The surface covered here belongs to a toxin from Comamonadaceae, possibly a single domain of it. It consists mainly of two helical stretches, where aromatic and aliphatic side chains lie among acidic ones, with a loop alongside. The binder is a 113-residue nanobody. Every structure and binding outcome described is computed, with nothing measured.

Target sequence: MSSGYALSPLAQADLSDIWDYSYSQWGAGLADAYVLAIHEACEGLVTAMANGRLAGQSAEHIRVGYRKQIVGSHLVFFTCKLMGAVDVVRILNQRMDVAAHF

Starting nanobody: DVQLQASGGGSVQAGGSLRLSCVASQNILSIKILGWYRQVPGSQRERVALILTRYTLYAGSVEGRFTISRDNAKNSIYLQMNNLKPEDSAVYYCRAYDKTFYWGQGTQVTVSS

Structure prediction before any mutation:
């Protein structure tokens, strides 16, 4: 339990949907690898914040304090807490109308 | 290389329960992806449940009925299957990722109506 990121209930559902969709398109091997890549990206946000770096890009046009990180065809929306903790709010496809999902 | 040995399959009546176990040949503490899949003959393997580090993901058809878990001390992954339905009948396989993906041998689950 060394990871400092947490998925909101909606973000967990997003990840499950991504797993399901990726499986239907590419099969188990690539789908599992893709969800692992999303996890690794979330771990990278925690590491960046712990090292004093500002991770991702601003998403404050959606809500104050929100940031986003591109992973594959998806955007990981997150907020940062002290000590480098990262709360993942949503994981949405880049082609979605993002504002409609907040 | 990770070797996986699944067990716990069997025959039950609809509404019954089974618990599948999968024992890994090595320490699973650092393994980030562990999962269960199932296959009906002539079909592609279907996802059932996945542990991604500390998070669990489920196929919609099993959510609320199945629970995936891990016991790092025993190098084991479990699938608790409750309220079983005939459509859950399949060969169940466990899977792990360690630098590459590995499959276990399957265990048969048969649910009669």
């Amino acid at each position: 339990m060394s990871s400092g990121y947490a998925l909101s209930p909606l973000a967990q559902a997003d990840l499950s949907d991504i797993w399901d969709y990726s499986y239907s398109q590419w099969g188990a091997g690539l789908a599992d690898a893709y969800v692992l890549a999303i996890h690794e990206a979330c771990e990278g946000l925690v590491t960046a914040m712990a090292n004093g770096r500002l991770a991702g890009q601003s998403a404050e046009h959606i809500r104050v304090g929100y940031r986003k990180q591109i992973v594959g065809s998806h955007l990981v929306f997150f907020t940062c807490k002290l000590m480098g903790a990262v709360d993942v709010v949503r994981i949405l496809n880049q082609r979605m109308d993002v504002a409609a999902h907040f | 290389d990770v070797q996986l040995q699944a067990s716990g399959g069997g025959s039950v009546q609809a509404g019954g329960s089974l618990r599948l176990s999968c024992v890994a040949s090595q320490n699973i503490l650092s393994i980030k992806i562990l999962g269960w899949y199932r296959q009906v003959p002539g079909s592609q393997r279907e996802r059932v449940a996945l542990i991604l580090t500390r998070y669990t993901l489920y196929a919609g058809s099993v959510e609320g009925r199945f629970t995936i878990s891990r016991d790092n001390a025993k190098n084991s992954i479990y699938l608790q299957m409750n309220n079983l339905k005939p459509e859950d009948s399949a060969v169940y396989y466990c899977r792990a990722y360690d630098k590459t993906f590995y499959w276990g041998q399957g265990t048969q689950v048969t649910v009669s109506s």

Numbering runs sequentially along each chain, without an antibody scheme. In the starting model, the nanobody's framework residues Y37 and R47 and its CDR2 residues L50 and L57 gather around target W19. The middle of CDR2 reaches target Y5, L7 and H39, while CDR1 and CDR3 cover target D32 and L36. Each design is compared with the parent sequence, the best one so far, and all mutations are in the nanobody.

The first design, Y55→F in CDR2, comes out level with the parent sequence in the prediction. The tyrosine hydrogen-bonds to the backbone of target Y5 and L7. Phenylalanine loses those bonds but still rests against both residues, and the backbone of binder T56 gains a hydrogen bond to target Q12. Losses and gains may cancel, and the mutation is not kept.

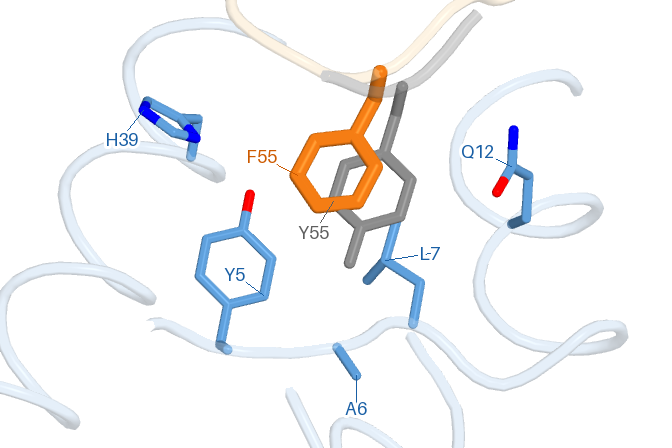
Y55→F beside target Y5, L7 and Q12, with the old side chain gray, the new one orange and target residues blue. In every panel, a dashed line is a polar contact in that particular model; only those that persist from model to model count as bonds in the text.

Combining I33→N in CDR1 with L52→F and R54→L in CDR2 puts the design far behind in the prediction. In the parent sequence, I33 lies against target D32 and L36, L52 against target V35, L36 and H39, and R54 bonds to the backbone of target Y5. The mutant cannot be placed reliably on the target, so no single mutation can be blamed.

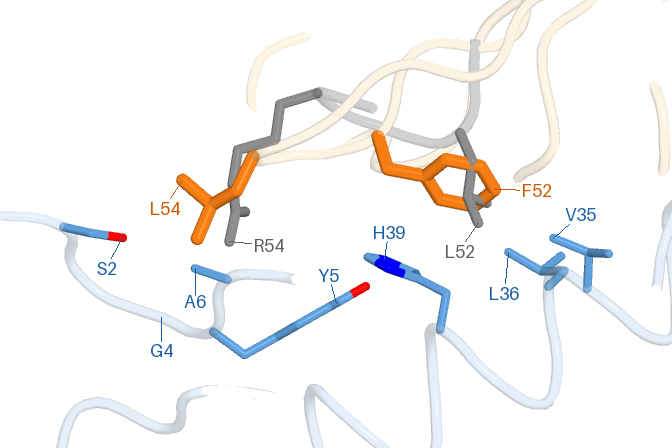
L52→F and R54→L, shown with target Y5, V35, L36 and H39.

With L50→W, L52→Y and Y55→L, all in CDR2, the design comes out behind in the prediction. Two leucines that fit against the target's helices become bulky aromatics, while position 55 gives up its ring and hydroxyl. Crowding is plausible, but the modelled placement is too uncertain to show it.

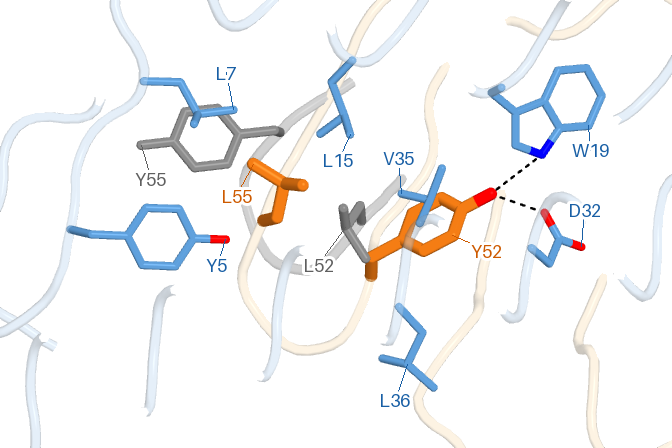
L52→Y and Y55→L, shown with target Y5, L7, W19, V35 and L36.

T53→V in CDR2 comes out ahead in the prediction. Both side chains lie against target H39, so the contacts alone do not explain the gain. Valine has nearly the shape of threonine, with a methyl in place of the hydroxyl, and may be easier to shield from water there. V53 enters the parent sequence.

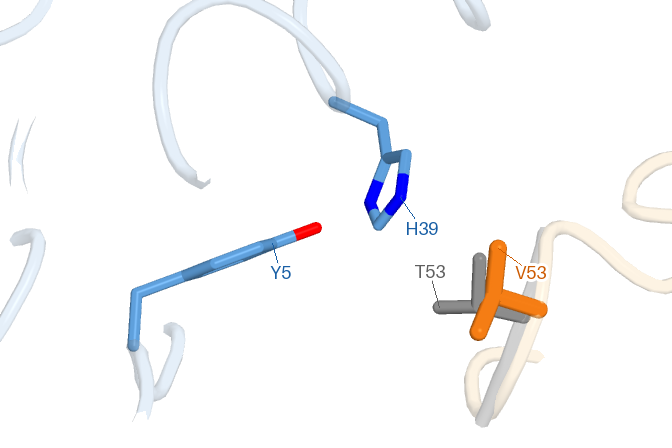
T53→V beside target H39 and Y5.

Pairing R54→Q in CDR2 with F101→P in CDR3 leaves the prediction about even. R54 has a hydrogen bond to the backbone of target Y5 and a salt bridge to target E43, whereas glutamine only grazes target Y5 and H39. Proline gives up the contact of F101 with target D32. These interactions appear dispensable, though neither mutation is adopted here.

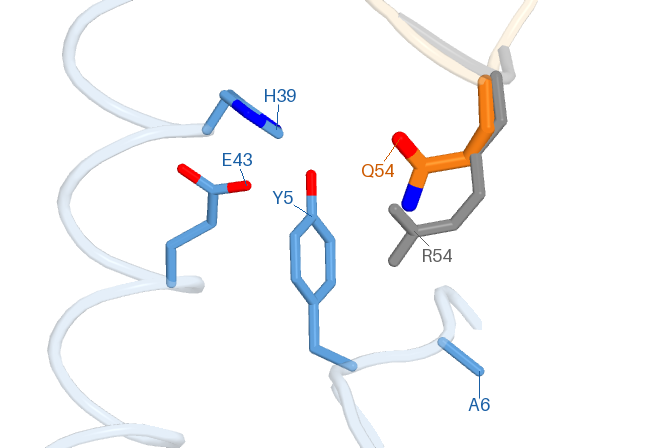
R54→Q near target Y5, H39 and E43.

Y55→F, now in the presence of V53, comes out level in the prediction. The ring stays against target Y5 and L7, while the contact with target Q12 and the hydrogen bond to the L7 backbone disappear. The hydroxyl seems to bring little net benefit, and the parent sequence is unchanged.

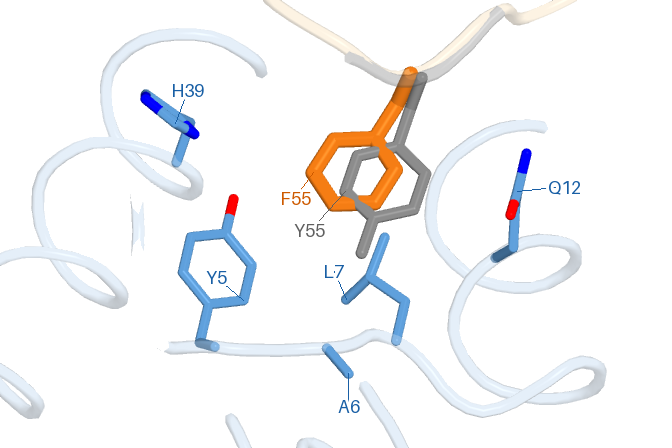
Y55→F in the V53 background, with target Y5, L7 and Q12.

The adjacent CDR2 mutations R54→D, Y55→F and T56→A together come out ahead in the prediction. Position 54 leaves target Y5 and E43 for the start of the target chain, where aspartate touches S2 and hydrogen-bonds to the side chain and backbone of S3. Binder F55 meets target S3 as well as Y5 and L7, the A56 backbone bonds to target Q12, and V53 reaches target S2.

A short carboxylate is well suited to accept hydrogen bonds from a serine hydroxyl and a backbone amide. This new hold on the N-terminus may explain the gain, but the credit belongs to the group, and all three are carried forward.

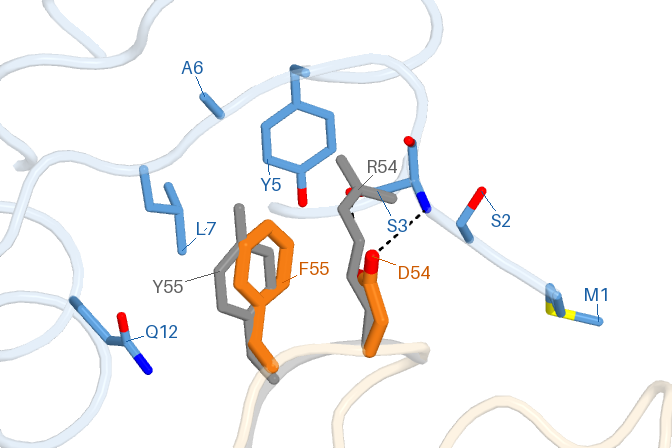
R54→D and Y55→F beside target S2, S3, Y5 and L7.

L29→S in CDR1 moves the design ahead in the prediction. Either residue only brushes target M1, and the added contact is elsewhere, between binder L57 and target Q12. The local contacts offer no clear reason for the result. S29 joins the parent sequence.

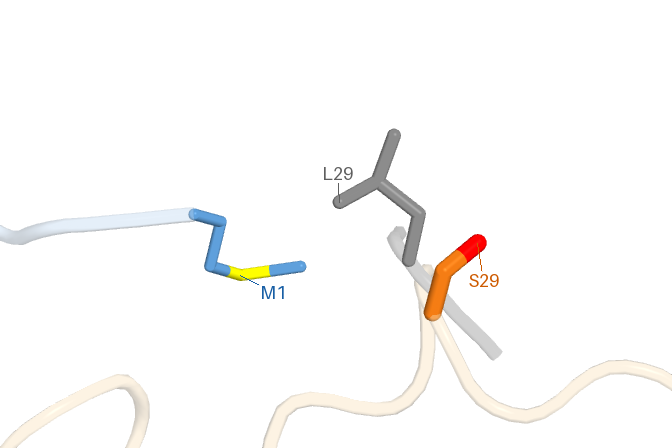
L29→S near target M1.

The CDR1 charge reversal K32→D comes out far behind in the prediction. Lysine lies along target M1 and L36, and aspartate keeps only L36. The framework contacts shift too, with binder Y37 leaving target W19 for Y23 and A28. Target E40, which pairs with K32 in the starting model, is nearby, so repulsion between acids may add to the loss of the long side chain.

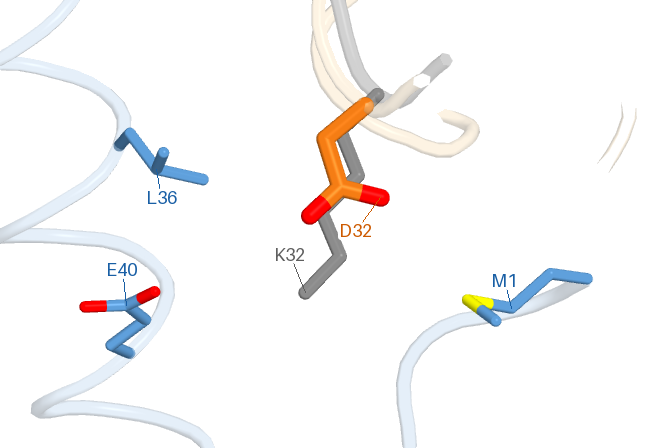
K32→D among target M1, L36 and E40.

A design carrying R95→L in CDR3 falls behind in the prediction. Arginine rests on target A28 and forms a salt bridge with target D32, which the shorter, uncharged leucine hardly reaches. Binder Y97 also loses its contact with D32. This acidic site apparently favors a positively charged partner, and R95 stays.

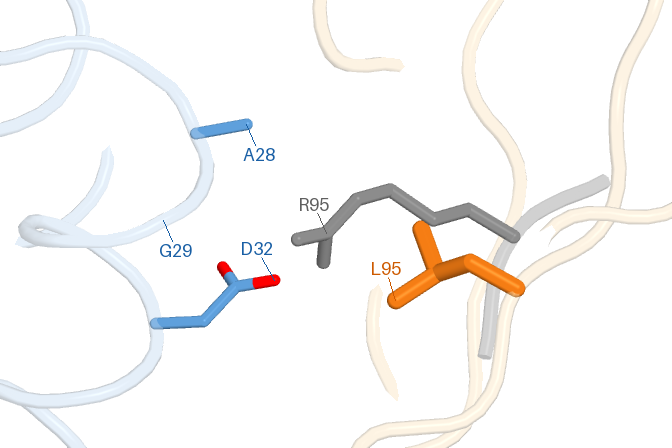
R95→L beside target A28, G29 and D32.

Together, D54→Q in CDR2 and T100→R in CDR3 come out behind in the prediction. Glutamine preserves the hydrogen bonds to target S3, but neither it nor binder F55 packs closely against that serine any longer. Position 100 has no lasting target contact in either form. The longer, neutral side chain may fit the N-terminus less well, although an effect of the arginine cannot be excluded.

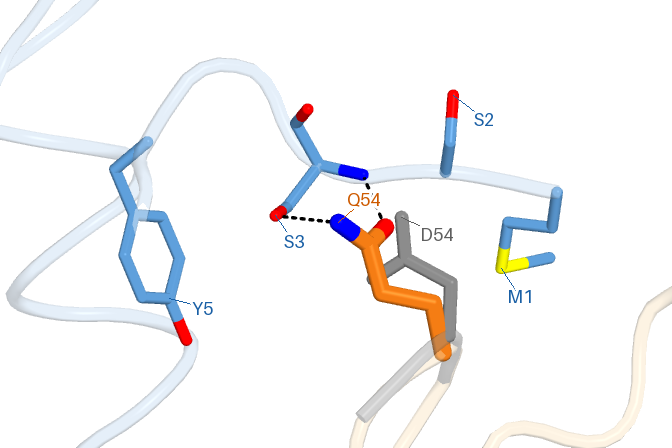
D54→Q beside target M1, S2, S3 and Y5.

Y97→H and F101→P, both in CDR3, bring the design out ahead in the prediction. Where tyrosine simply leans on target D32, histidine also hydrogen-bonds to it and touches target G29. Proline retains only a trace of the contact F101 makes with G29, and binder I33 gains contact with target L36.

An added donor for the D32 carboxylate is a reasonable explanation, and proline might also stiffen the loop. Neither mutation is tested alone, and both pass into the parent sequence.

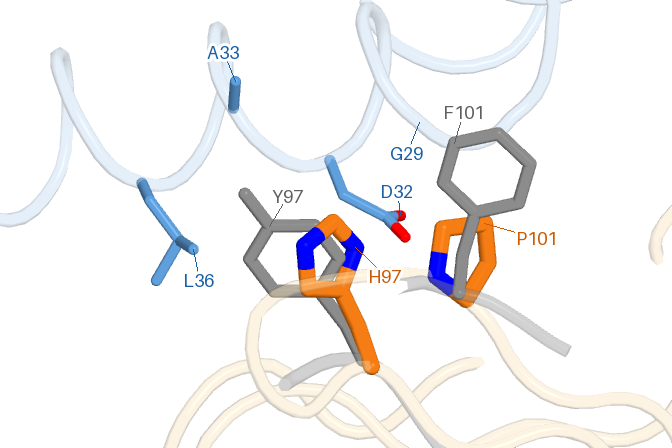
Y97→H and F101→P near target G29, D32, A33 and L36.

The CDR2 pair L50→Y and D54→T lands behind in the prediction. Position 50 stays against target W19. Threonine touches target S2 but lacks aspartate's hydrogen bonds to S3, and binder V53 loses target S2. A looser hold on the N-terminus is a likely cause, though the bulkier tyrosine could contribute.

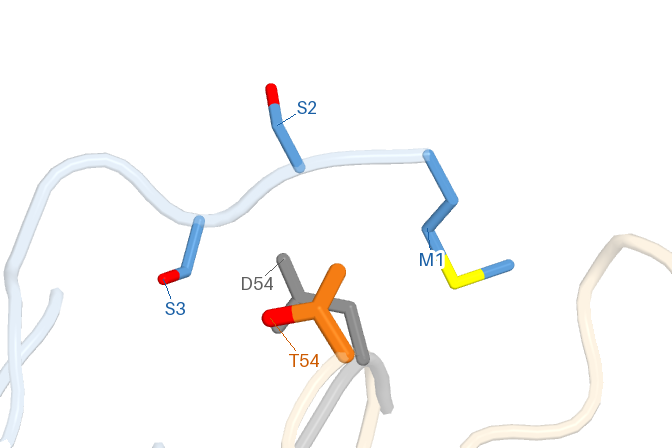
D54→T beside target M1, S2 and S3.

When F55→Y is combined with Y58→F in CDR2, the design comes out behind in the prediction. Tyrosine at 55 bonds to the backbone of target L7 and touches target Q12, but leaves target S3 and Y5. Binder K32 and V53 both lose target M1. Position 58 only skims target S16 with either ring, so the contacts point toward position 55 without isolating it.

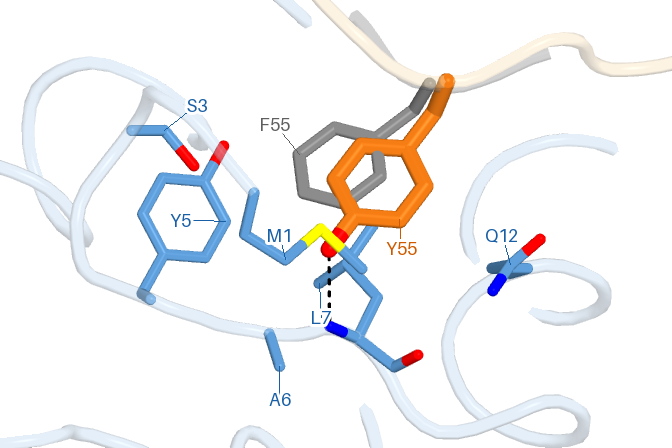
F55→Y among target M1, S3, Y5, L7 and Q12.

V53→G in CDR2 drops behind the parent sequence in the prediction. Valine spans target M1, S2 and H39, while glycine scarcely reaches H39. Its neighbors change as well: D54 loses a hydrogen bond to target S3, and F55 loses contact with the same serine. Valine probably fills the space between the target's N-terminus and helix, and may also steady CDR2.

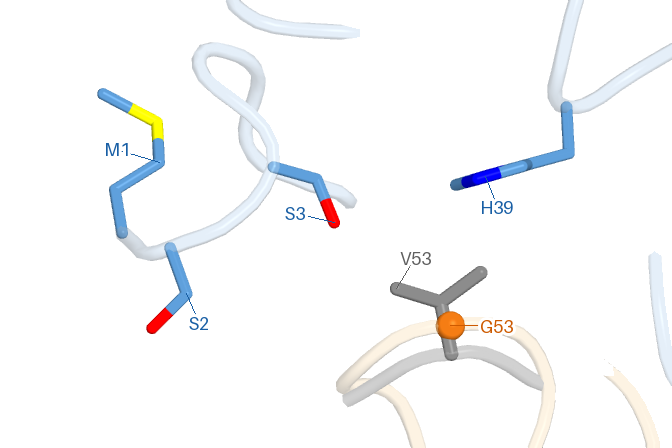
V53→G near target M1, S2, S3 and H39.

On its own, F55→Y comes out behind in the prediction. Tyrosine gains hydrogen bonds to the backbone of target Y5 and L7, but its packing shifts from target S3 and Y5 toward A6 and Q12. Binder K32 and V53 lose target M1, and V53 also loses S2. The two rings are interchangeable in the earlier backgrounds, so phenylalanine seems to matter once the binder engages the N-terminus.

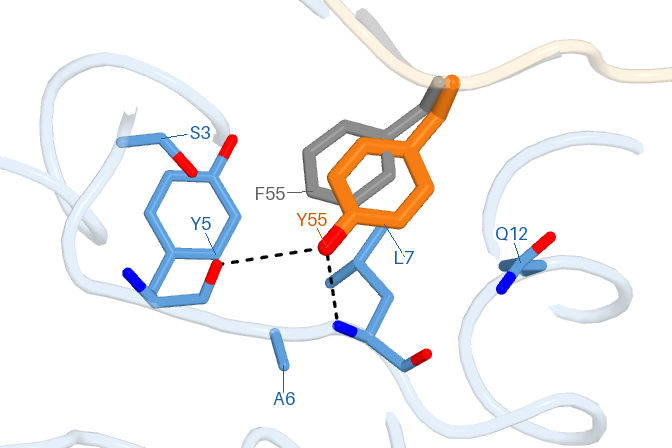
F55→Y alone, with target S3, Y5, A6, L7 and Q12.

S29→W in CDR1 comes out level in the prediction. Like serine, tryptophan makes only glancing contact with target M1, and S29 is retained. Since a large aromatic does about as well as a small polar residue, the earlier gain over leucine cannot simply be put down to smaller size or greater polarity.

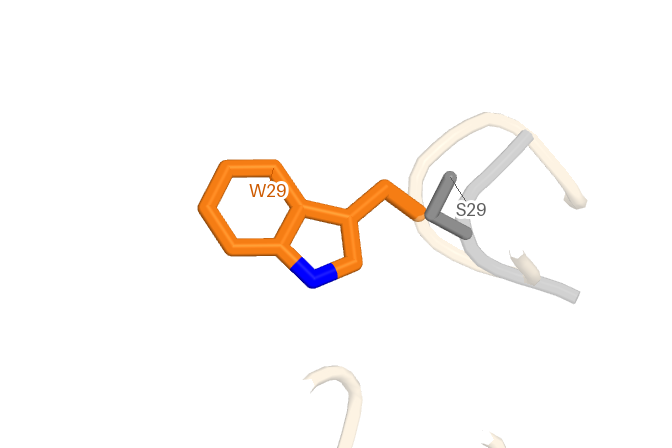
S29→W, with no target residue close enough to be drawn.

The best design overall carries L29→S, T53→V, R54→D, Y55→F, T56→A, Y97→H and F101→P. It comes out far ahead of the starting nanobody in the prediction, and its interface is modelled with confidence.

Final nanobody: DVQLQASGGGSVQAGGSLRLSCVASQNISSIKILGWYRQVPGSQRERVALILVDFALYAGSVEGRFTISRDNAKNSIYLQMNNLKPEDSAVYYCRAHDKTPYWGQGTQVTVSS

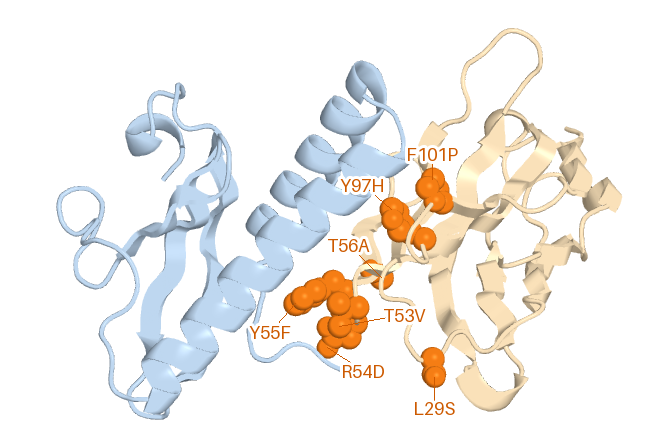
The final complex, with the target pale blue, the binder pale orange and side chains that differ from the start as orange spheres.

The predictions favor a binder that covers the target's helices and also holds its N-terminus. In CDR2 this means a compact nonpolar valine at 53, a short hydrogen-bond acceptor such as aspartate at 54, and phenylalanine at 55 against target S3, Y5 and L7. The helix bearing target D32 and L36 is best served by a long, positive lysine at binder position 32, an arginine at 95 for the salt bridge, and probably a donor such as histidine at 97, tested only alongside P101. Binder Y37, R47 and L50 surround target W19, and I33, L52 and L57 add aliphatic packing, though none of these is tested alone.

The predictions disfavor an acid at 32, leucine at 95, glycine at 53 and, once the N-terminus is engaged, tyrosine at 55 despite its extra hydrogen bonds. Aromatics at 50 or 52 also call for caution: every design containing one comes out behind, although always in company with other mutations.